The target is a peptidoglycan-recognition protein from Timema, or possibly one domain of it, with the sequence: MNVPVPYILIHHTYIPKSCNTSSSCVAAMQSMQNHHKDRLGWNDIGYNFAVGGDGHVYEGRGWDIVGAHSPSFNNISIGICLIGDYTSELPSTTMLNLTMELLRCATSRGSVQTDYKLLGHRQVRDTQCPGDVLFEEIKKWEHWDPYLNIIPRS

The starting design is a minibinder of 66 residues: KKYRVLLKDKDGKIYEITIESKEDEITESEALEMIYMGDGLAYEVTRQFPDLDIDDIEEVEVEKIN

The predicted pose of the binder on its target:
Amino acid sequence: MNVPVPYILIHHTYIPKSCNTSSSCVAAMQSMQNHHKDRLGWNDIGYNFAVGGDGHVYEGRGWDIVGAHSPSFNNISIGICLIGDYTSELPSTTMLNLTMELLRCATSRGSVQTDYKLLGHRQVRDTQCPGDVLFEEIKKWEHWDPYLNIIPRS
Amino acid sequence: KKYRVLLKDKDGKIYEITIESKEDEITESEALEMIYMGDGLAYEVTRQFPDLDIDDIEEVEVEKIN
Repeated sequence: MNVPVPYILIHHTYIPKSCNTSSSCVAAMQSMQNHHKDRLGWNDIGYNFAVGGDGHVYEGRGWDIVGAHSPSFNNISIGICLIGDYTSELPSTTMLNLTMELLRCATSRGSVQTDYKLLGHRQVRDTQCPGDVLFEEIKKWEHWDPYLNIIPRS
Repeated sequence: KKYRVLLKDKDGKIYEITIESKEDEITESEALEMIYMGDGLAYEVTRQFPDLDIDDIEEVEVEKIN
């Protein structure tokens, strides 16, 4: 991956649902890795990082390996997923703070550009990800960009 | 474009979902991706078949129907 990249994309998993213990979050990570490897034929879990409700950041592909989380964006972004379904509830304050710490880490280590743009997955694909409630929250964050990529209709 | 998606669970039960997509083709691999990456098909599965555990899905078939 050609770092620093210009984007960070926020996802939720939707399934698996939120986890609040180390054992359940490890199980969620293992389940996703198994599905992505065994059912999708990928080399690894598609996300670069995941954030658990247990207060831990989980490494997927990490900082240096191109993800598989959003077509057209995989090689120009870091994909971070919050484990759970955030359509109608907000992630815990612990998860939100941990995500923001991860964003600061991405900048300080040079993995993303200092003026990187933070996007929700739905802004670049036809999807409900990262969930309505989480999406409204990340719109308040410093690097969030509206990403107005309007293609005129003829 | 409309696609008929058939999901088969570990007990042999078949679940049918119709989805719309702008894509000219949806492969079985892409349908599975929609399920395991929390995309629109996962939403339809949980909405229409709340008792289906996605860990139990063993087979998927996709057919373009328009």

The site on the target includes a helical patch bearing His35, His36, Arg39 and Leu40, with Trp42, Tyr47 and His69 nearby, a loop carrying Tyr14 and Ile15, and a polar loop running from Arg125 to Cys129. The binder initially meets it with its first helix (Glu33, Tyr36, Met37), its second helix (Ala42, Tyr43, Thr46) and the loop residues Asp39, Ile54, Asp55 and Ile57. All structures and effects described here are predictions from modelling, and none has been checked by experiment. Every replacement is made in the binder, and each design is compared with the current lead, the best design up to that point.

The first design combines T46Y and I57D and is predicted to impair binding. The binder can no longer be placed reliably. Previously, Thr46 hydrogen-bonded to the target's Tyr14 and the backbone of Ile57 to its Arg39. Tyrosine may be too bulky here, or aspartate may unsettle the binder's loop. The starting design remains the current lead.

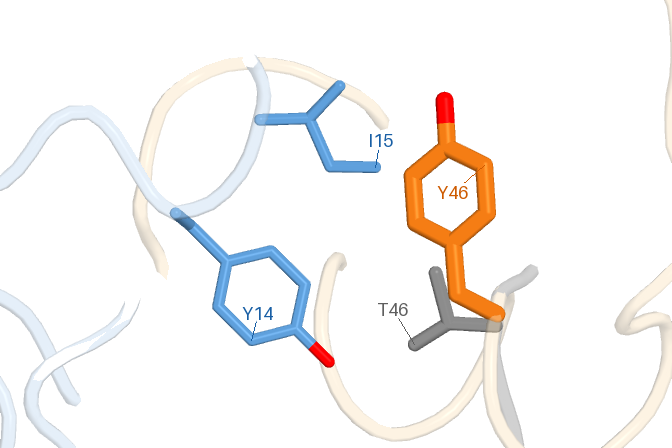
T46Y, overlaid on the earlier design's pose near Tyr14 and Ile15, with the old side chain gray, the new one orange and target residues blue. Only one of the repeated predictions is pictured each time, with dashes for its possible hydrogen bonds; only those that persist from model to model count as bonds in the text.

With E33A and T46V, the modelled interface improves. Glu33 lay against the target's Leu40 and Trp42, a nonpolar setting for a charge, and alanine retains the Leu40 contact. Val46 gives up threonine's hydrogen bond but touches both Tyr14 and Ile15 of the target. The binder's Leu32 also reaches Leu40, while its Tyr36 loses a backbone bond to His36. Either replacement could help by matching a nonpolar surface, and both pass into the current lead.

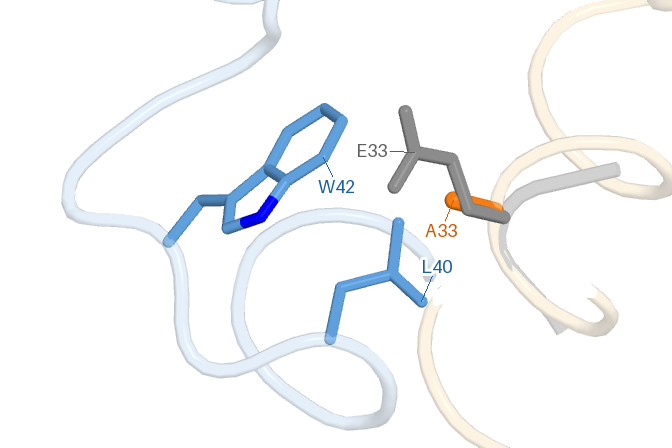
E33A beside the target's Leu40 and Trp42.

Predicted affinity is much lower with E20W and A33F. Trp20, in the binder's second strand, loses glutamate's marginal contact with the target's Asp126. Phe33 leaves Leu40 for Trp42, Pro71 and Arg125, and the binder's Leu32 and Tyr43 lose contacts with Leu40 and Cys129, respectively. The large ring plausibly shifts the helix out of position.

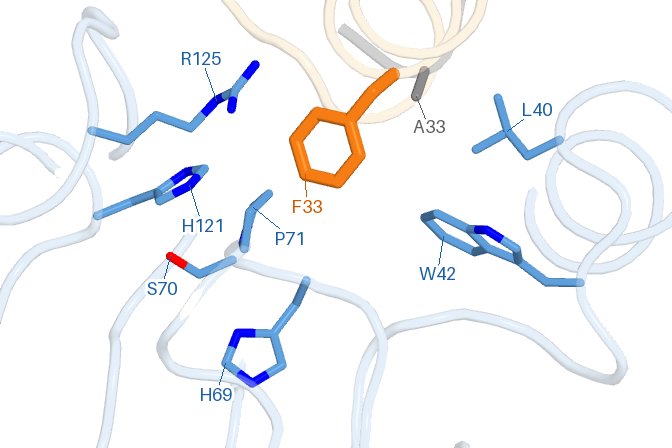
A33F among target residues including Leu40, Trp42, Pro71 and Arg125.

The pair I19Y and D55S is predicted to improve binding. Tyr19 only grazes the target's Asp126, where isoleucine had no lasting contact. Ser55 trades aspartate's hydrogen bond to His35 for a backbone bond to the target's Arg39, which also gains a salt bridge from the binder's Glu58. The benefit may come from this rearrangement, though neither replacement is isolated. Both join the current lead.

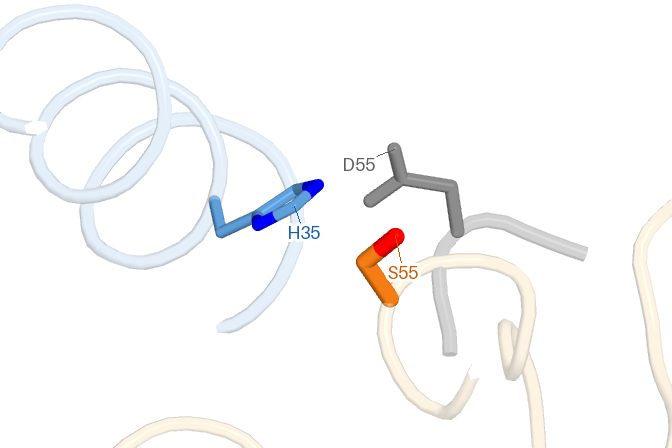
D55S next to the target's His35.

When M37G is combined with I54Y, the modelled interface deteriorates sharply, leaving no dependable binding position. Met37 had nestled among the target's His36, Trp42, Tyr47 and His69, and Ile54 had rested on Ile15. Glycine would leave that aromatic pocket empty and also tends to destabilize helices, although the larger Tyr54 may contribute.

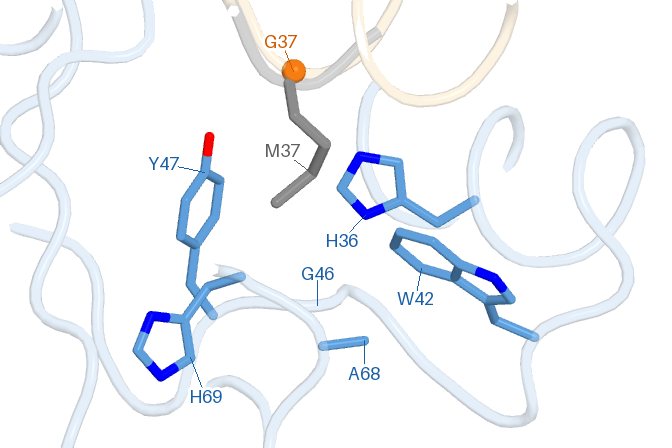
M37G with the target's His36, Trp42, Tyr47 and His69.

L32V with Y43I is predicted to impair binding severely, and the docking becomes uncertain. In the current lead, Tyr43 lies against the target's Tyr14 and Gln128 and hydrogen-bonds to His12 and the Cys129 backbone. Isoleucine has neither its ring nor its hydroxyl. Valine may also be too short to preserve Leu32's contact with the target's Leu40.

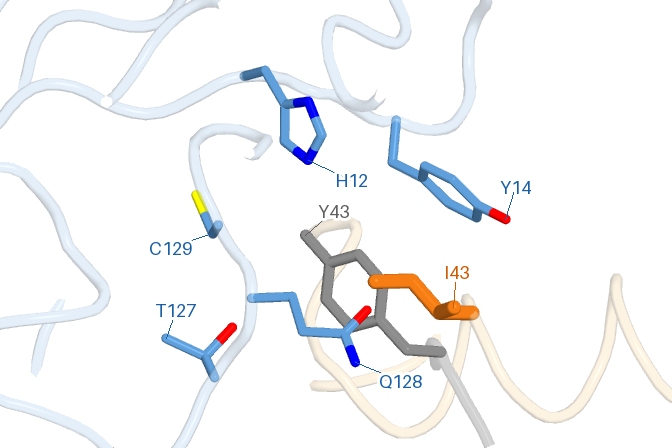
Y43I near the target's His12, Tyr14, Gln128 and Cys129.

A design carrying E23Q and M37H has far lower predicted affinity and no convincing placement. Glutamine removes a charge that only brushed the target's Arg125. Histidine puts a rigid, polar ring where flexible methionine fitted between aromatic side chains, which seems the likelier difficulty.

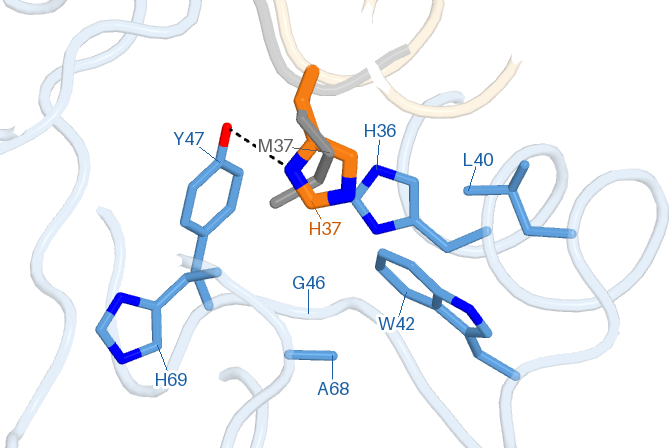
M37H amid the target's His36, Trp42, Tyr47 and His69.

The replacements Y36P and V46I cause a large deterioration of the modelled interface, with no trustworthy arrangement of the complex. Tyr36 had covered the target's His35, Arg39 and Leu40 and hydrogen-bonded to Arg39. Proline removes that ring and lacks the backbone NH a helix needs. This could mask any effect of the extra carbon at position 46, beside the target's Tyr14.

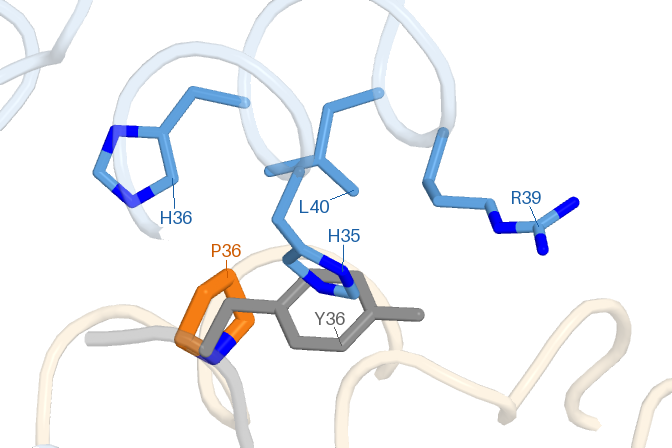
Y36P facing the target's His35, His36, Arg39 and Leu40.

Introducing M37W and I57Y lowers predicted affinity greatly, and the model cannot settle on a binding position. Tryptophan is hydrophobic but probably too broad for the pocket that held Met37. Ile57 bonded to the target's Arg39 through its backbone, so tyrosine offers no obvious gain there.

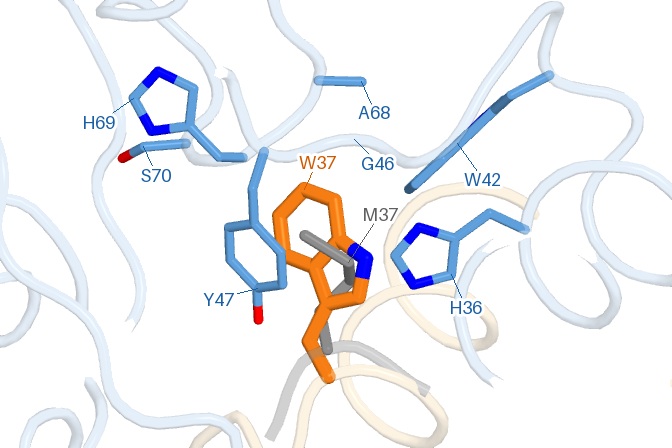
M37W surrounded by the target's His36, Trp42, Tyr47 and His69.

A33S together with S55D leaves predicted binding essentially unchanged. Serine touches the target's Leu40 and Trp42, as alanine does in the current lead, suggesting that a small polar group is tolerated. Asp55 bonds to His35 instead of Arg39, and the binder's Glu58 exchanges its salt bridge with Arg39 for a backbone hydrogen bond. Neither replacement is kept.

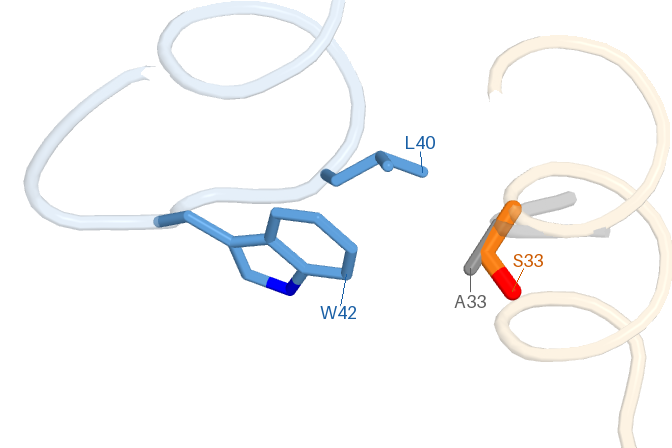
A33S alongside the target's Leu40 and Trp42.

Predicted affinity is higher with T18I and S21T, both in the binder's second strand. Position 18 makes no persistent target contact with either residue. Thr21, however, hydrogen-bonds to the target's Asp126, which serine scarcely reached, and the binder's Glu23 now touches Asp126 and forms a salt bridge with Arg125. Ser55 gains a bond to His35, while Glu58 loses its salt bridge. Both new residues branch at the beta carbon, which suits strands and may steady this edge of the binder. This design becomes the current lead.

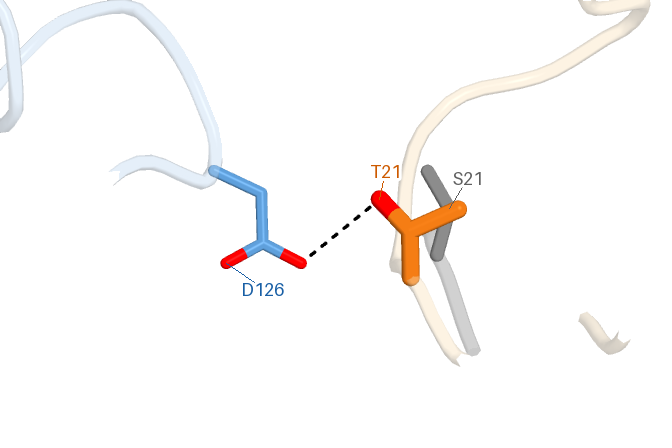
S21T opposite the target's Asp126.

The modelled interface is about as good with L32I and Y36L, so the current lead stands. Leu36 still covers the target's His35, Arg39 and Leu40, without tyrosine's hydrogen bond. Ile32 keeps Leu40 but lets go of Arg39, and the binder's Ser55 loses its bond to His35. Nonpolar coverage seems to matter more here than those hydrogen bonds.

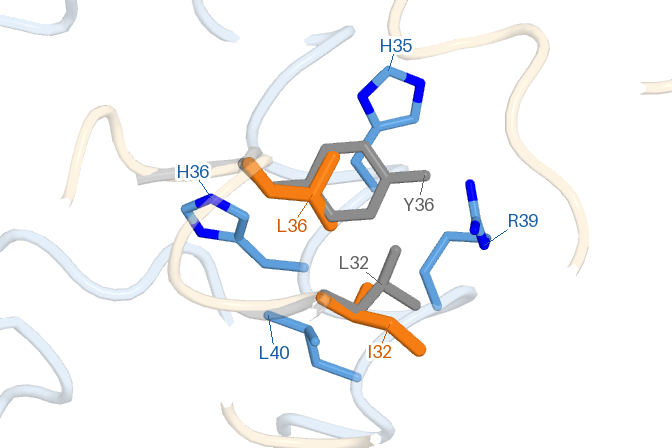
Y36L and L32I with the target's His35, His36, Arg39 and Leu40.

Pairing M37N with E58Y is predicted to impair binding. Asn37 hydrogen-bonds to the target's His36 and keeps the backbone bond to Tyr47, but loses methionine's packing with Trp42, Tyr47 and His69. Tyr58 lies along the target's Arg39 and bonds to it, where Glu58 used its backbone, and Ser55 again releases His35. The new polar contacts apparently cannot make up for an underfilled pocket.

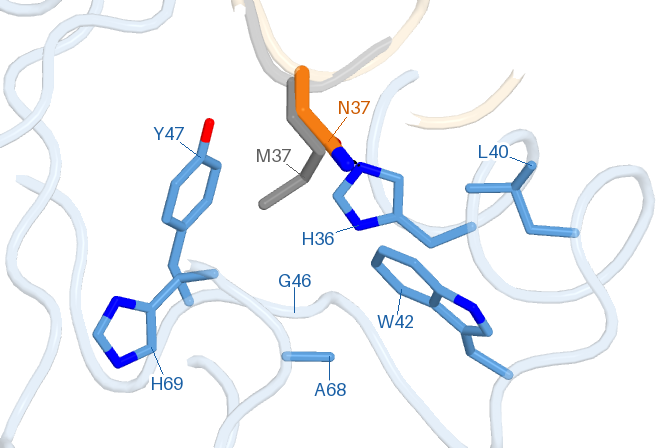
M37N near the target's His36, Trp42, Tyr47 and His69.

With E23D and I54Q, predicted affinity falls. Asp23 preserves the salt bridge to the target's Arg125 and the bond to the Asp126 backbone, but no longer lies against Arg125. Gln54 still touches Ile15, though as a more polar partner. The binder's Tyr43 gains packing with Cys129 and Ser55 loses His35. These modest shifts do not identify a clear cause.

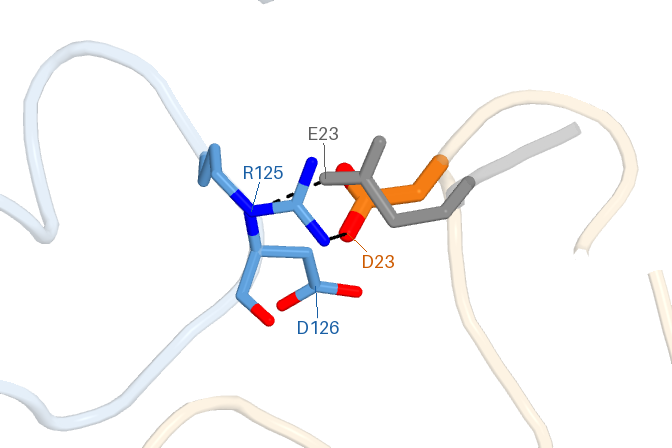
E23D beside the target's Arg125 and Asp126.

The modelled interface deteriorates markedly with T21Y and V46L. Tyr21 hydrogen-bonds to the target's Arg125 rather than Asp126, and the binder's Glu23 loses its salt bridge and its hold on Asp126. Leu46 adds contact with Ile15 while keeping Tyr14. Disruption of the polar network is a plausible explanation, though leucine's extra bulk may also count.

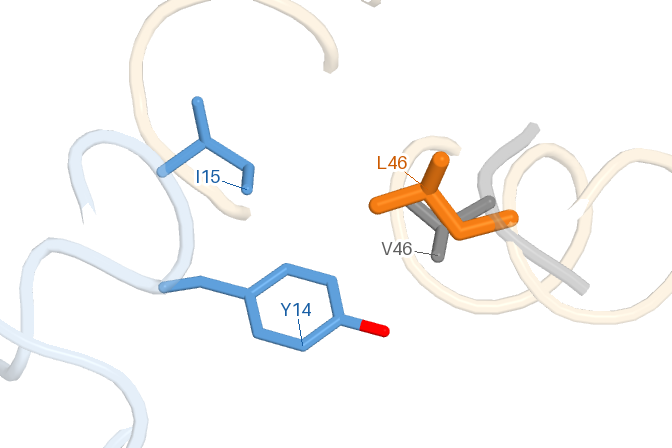
V46L against the target's Tyr14 and Ile15.

Combining T21S and M37F is predicted to impair binding greatly, and the binder's position becomes unreliable. Serine undoes the replacement that bonded to the target's Asp126, but earlier leads docked with Ser21. Suspicion therefore falls on phenylalanine, whose rigid ring may be unable to follow methionine's path among His36, Trp42, Tyr47 and His69.

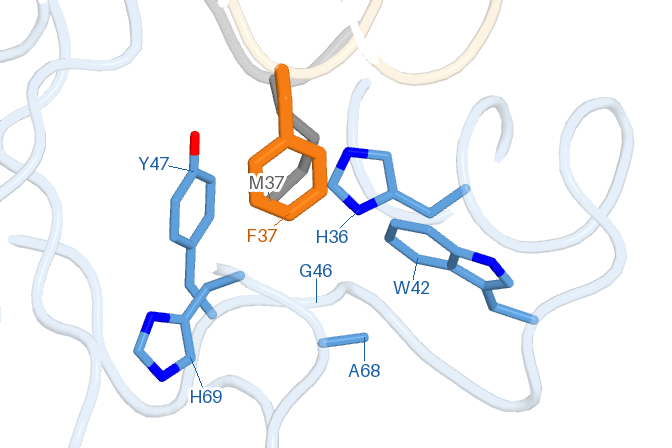
M37F with the target's His36, Trp42, Tyr47 and His69 around it.

E23D, this time with E28K, gives lower predicted affinity. Asp23 retains only the salt bridge to the target's Arg125, losing the contacts with Asp126, and Ser55 loses its bond to His35. Position 28, in the first helix, stays clear of the target with either charge. Since both Asp23 designs fall behind, glutamate's longer reach probably matters.

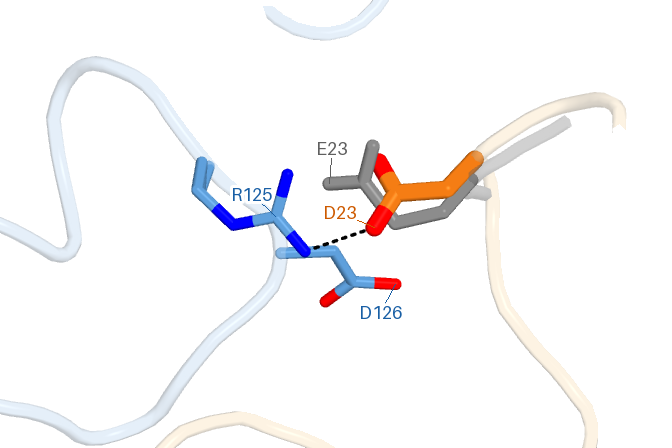
E23D facing the target's Arg125 and Asp126.

A large drop in predicted affinity follows T21S and D39L. Leu39 still touches the target's His121 but cannot reproduce aspartate's salt bridge to Arg125 or hydrogen bond to Thr127. Ser21 disengages, and the binder's Lys22 and Glu23 lose their polar bonds to the same loop. New contacts from Tyr36 to His36 and Val46 to Ile15 do not compensate, suggesting that this loop needs polar partners.

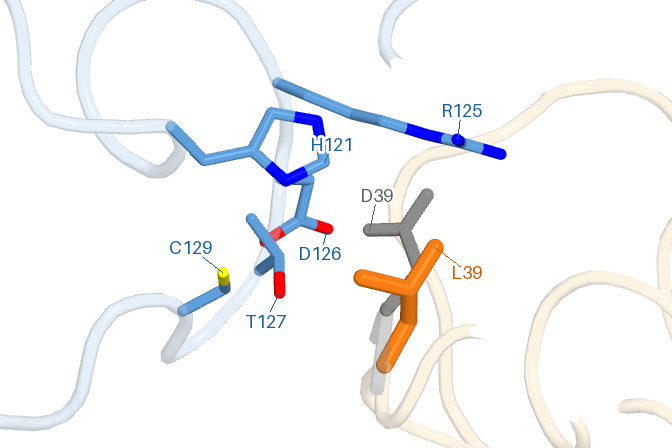
D39L near the target's His121, Arg125, Asp126 and Thr127.

S55D with E58T makes no appreciable difference to predicted binding and is not retained. Aspartate hydrogen-bonds to the target's His35 just as serine does. Thr58 only skims Arg39, giving up the backbone bond made by Glu58, so this edge of the interface appears tolerant.

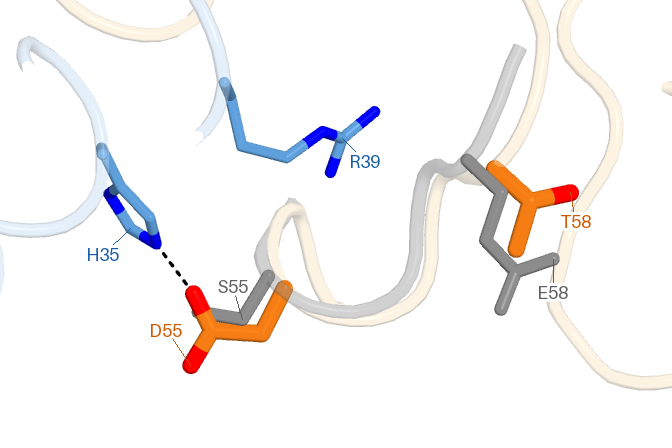
S55D and E58T with the target's His35 and Arg39.

The best design overall carries T18I, I19Y, S21T, E33A, T46V and D55S. It has a confidently modelled interface and much higher predicted affinity than the start, and its sequence is: KKYRVLLKDKDGKIYEIIYETKEDEITESEALAMIYMGDGLAYEVVRQFPDLDISDIEEVEVEKIN

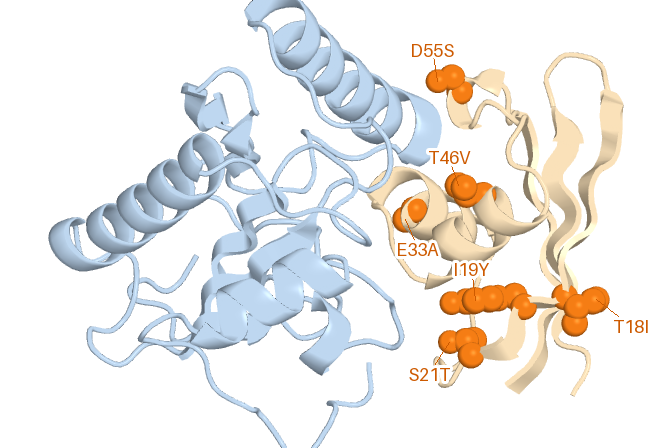
The whole final complex, with the target pale blue, the binder pale orange and side chains that differ from the start as orange spheres.

Although paired replacements leave individual contributions uncertain, the predictions favor a consistent pattern. The target's aromatic pocket prefers a flexible, nonpolar methionine at binder position 37, since every design with a smaller, polar or aromatic substitute fares worse. The Arg125 to Cys129 loop favors polar partners: aspartate at 39, glutamate at 23 and threonine at 21, with tyrosine at 43 bridging to His12 and Tyr14.

Around the target's Leu40, the models favor a small residue at 33, leucine or isoleucine at 32 and tyrosine or leucine at 36. Compact valine at 46 and isoleucine at 54 suit Tyr14 and Ile15, while positions 55 and 58 allow some variation. The predictions argue against added bulk at 21, 33 or 46, proline within the first helix, and removing the acidic side chains that meet Arg125.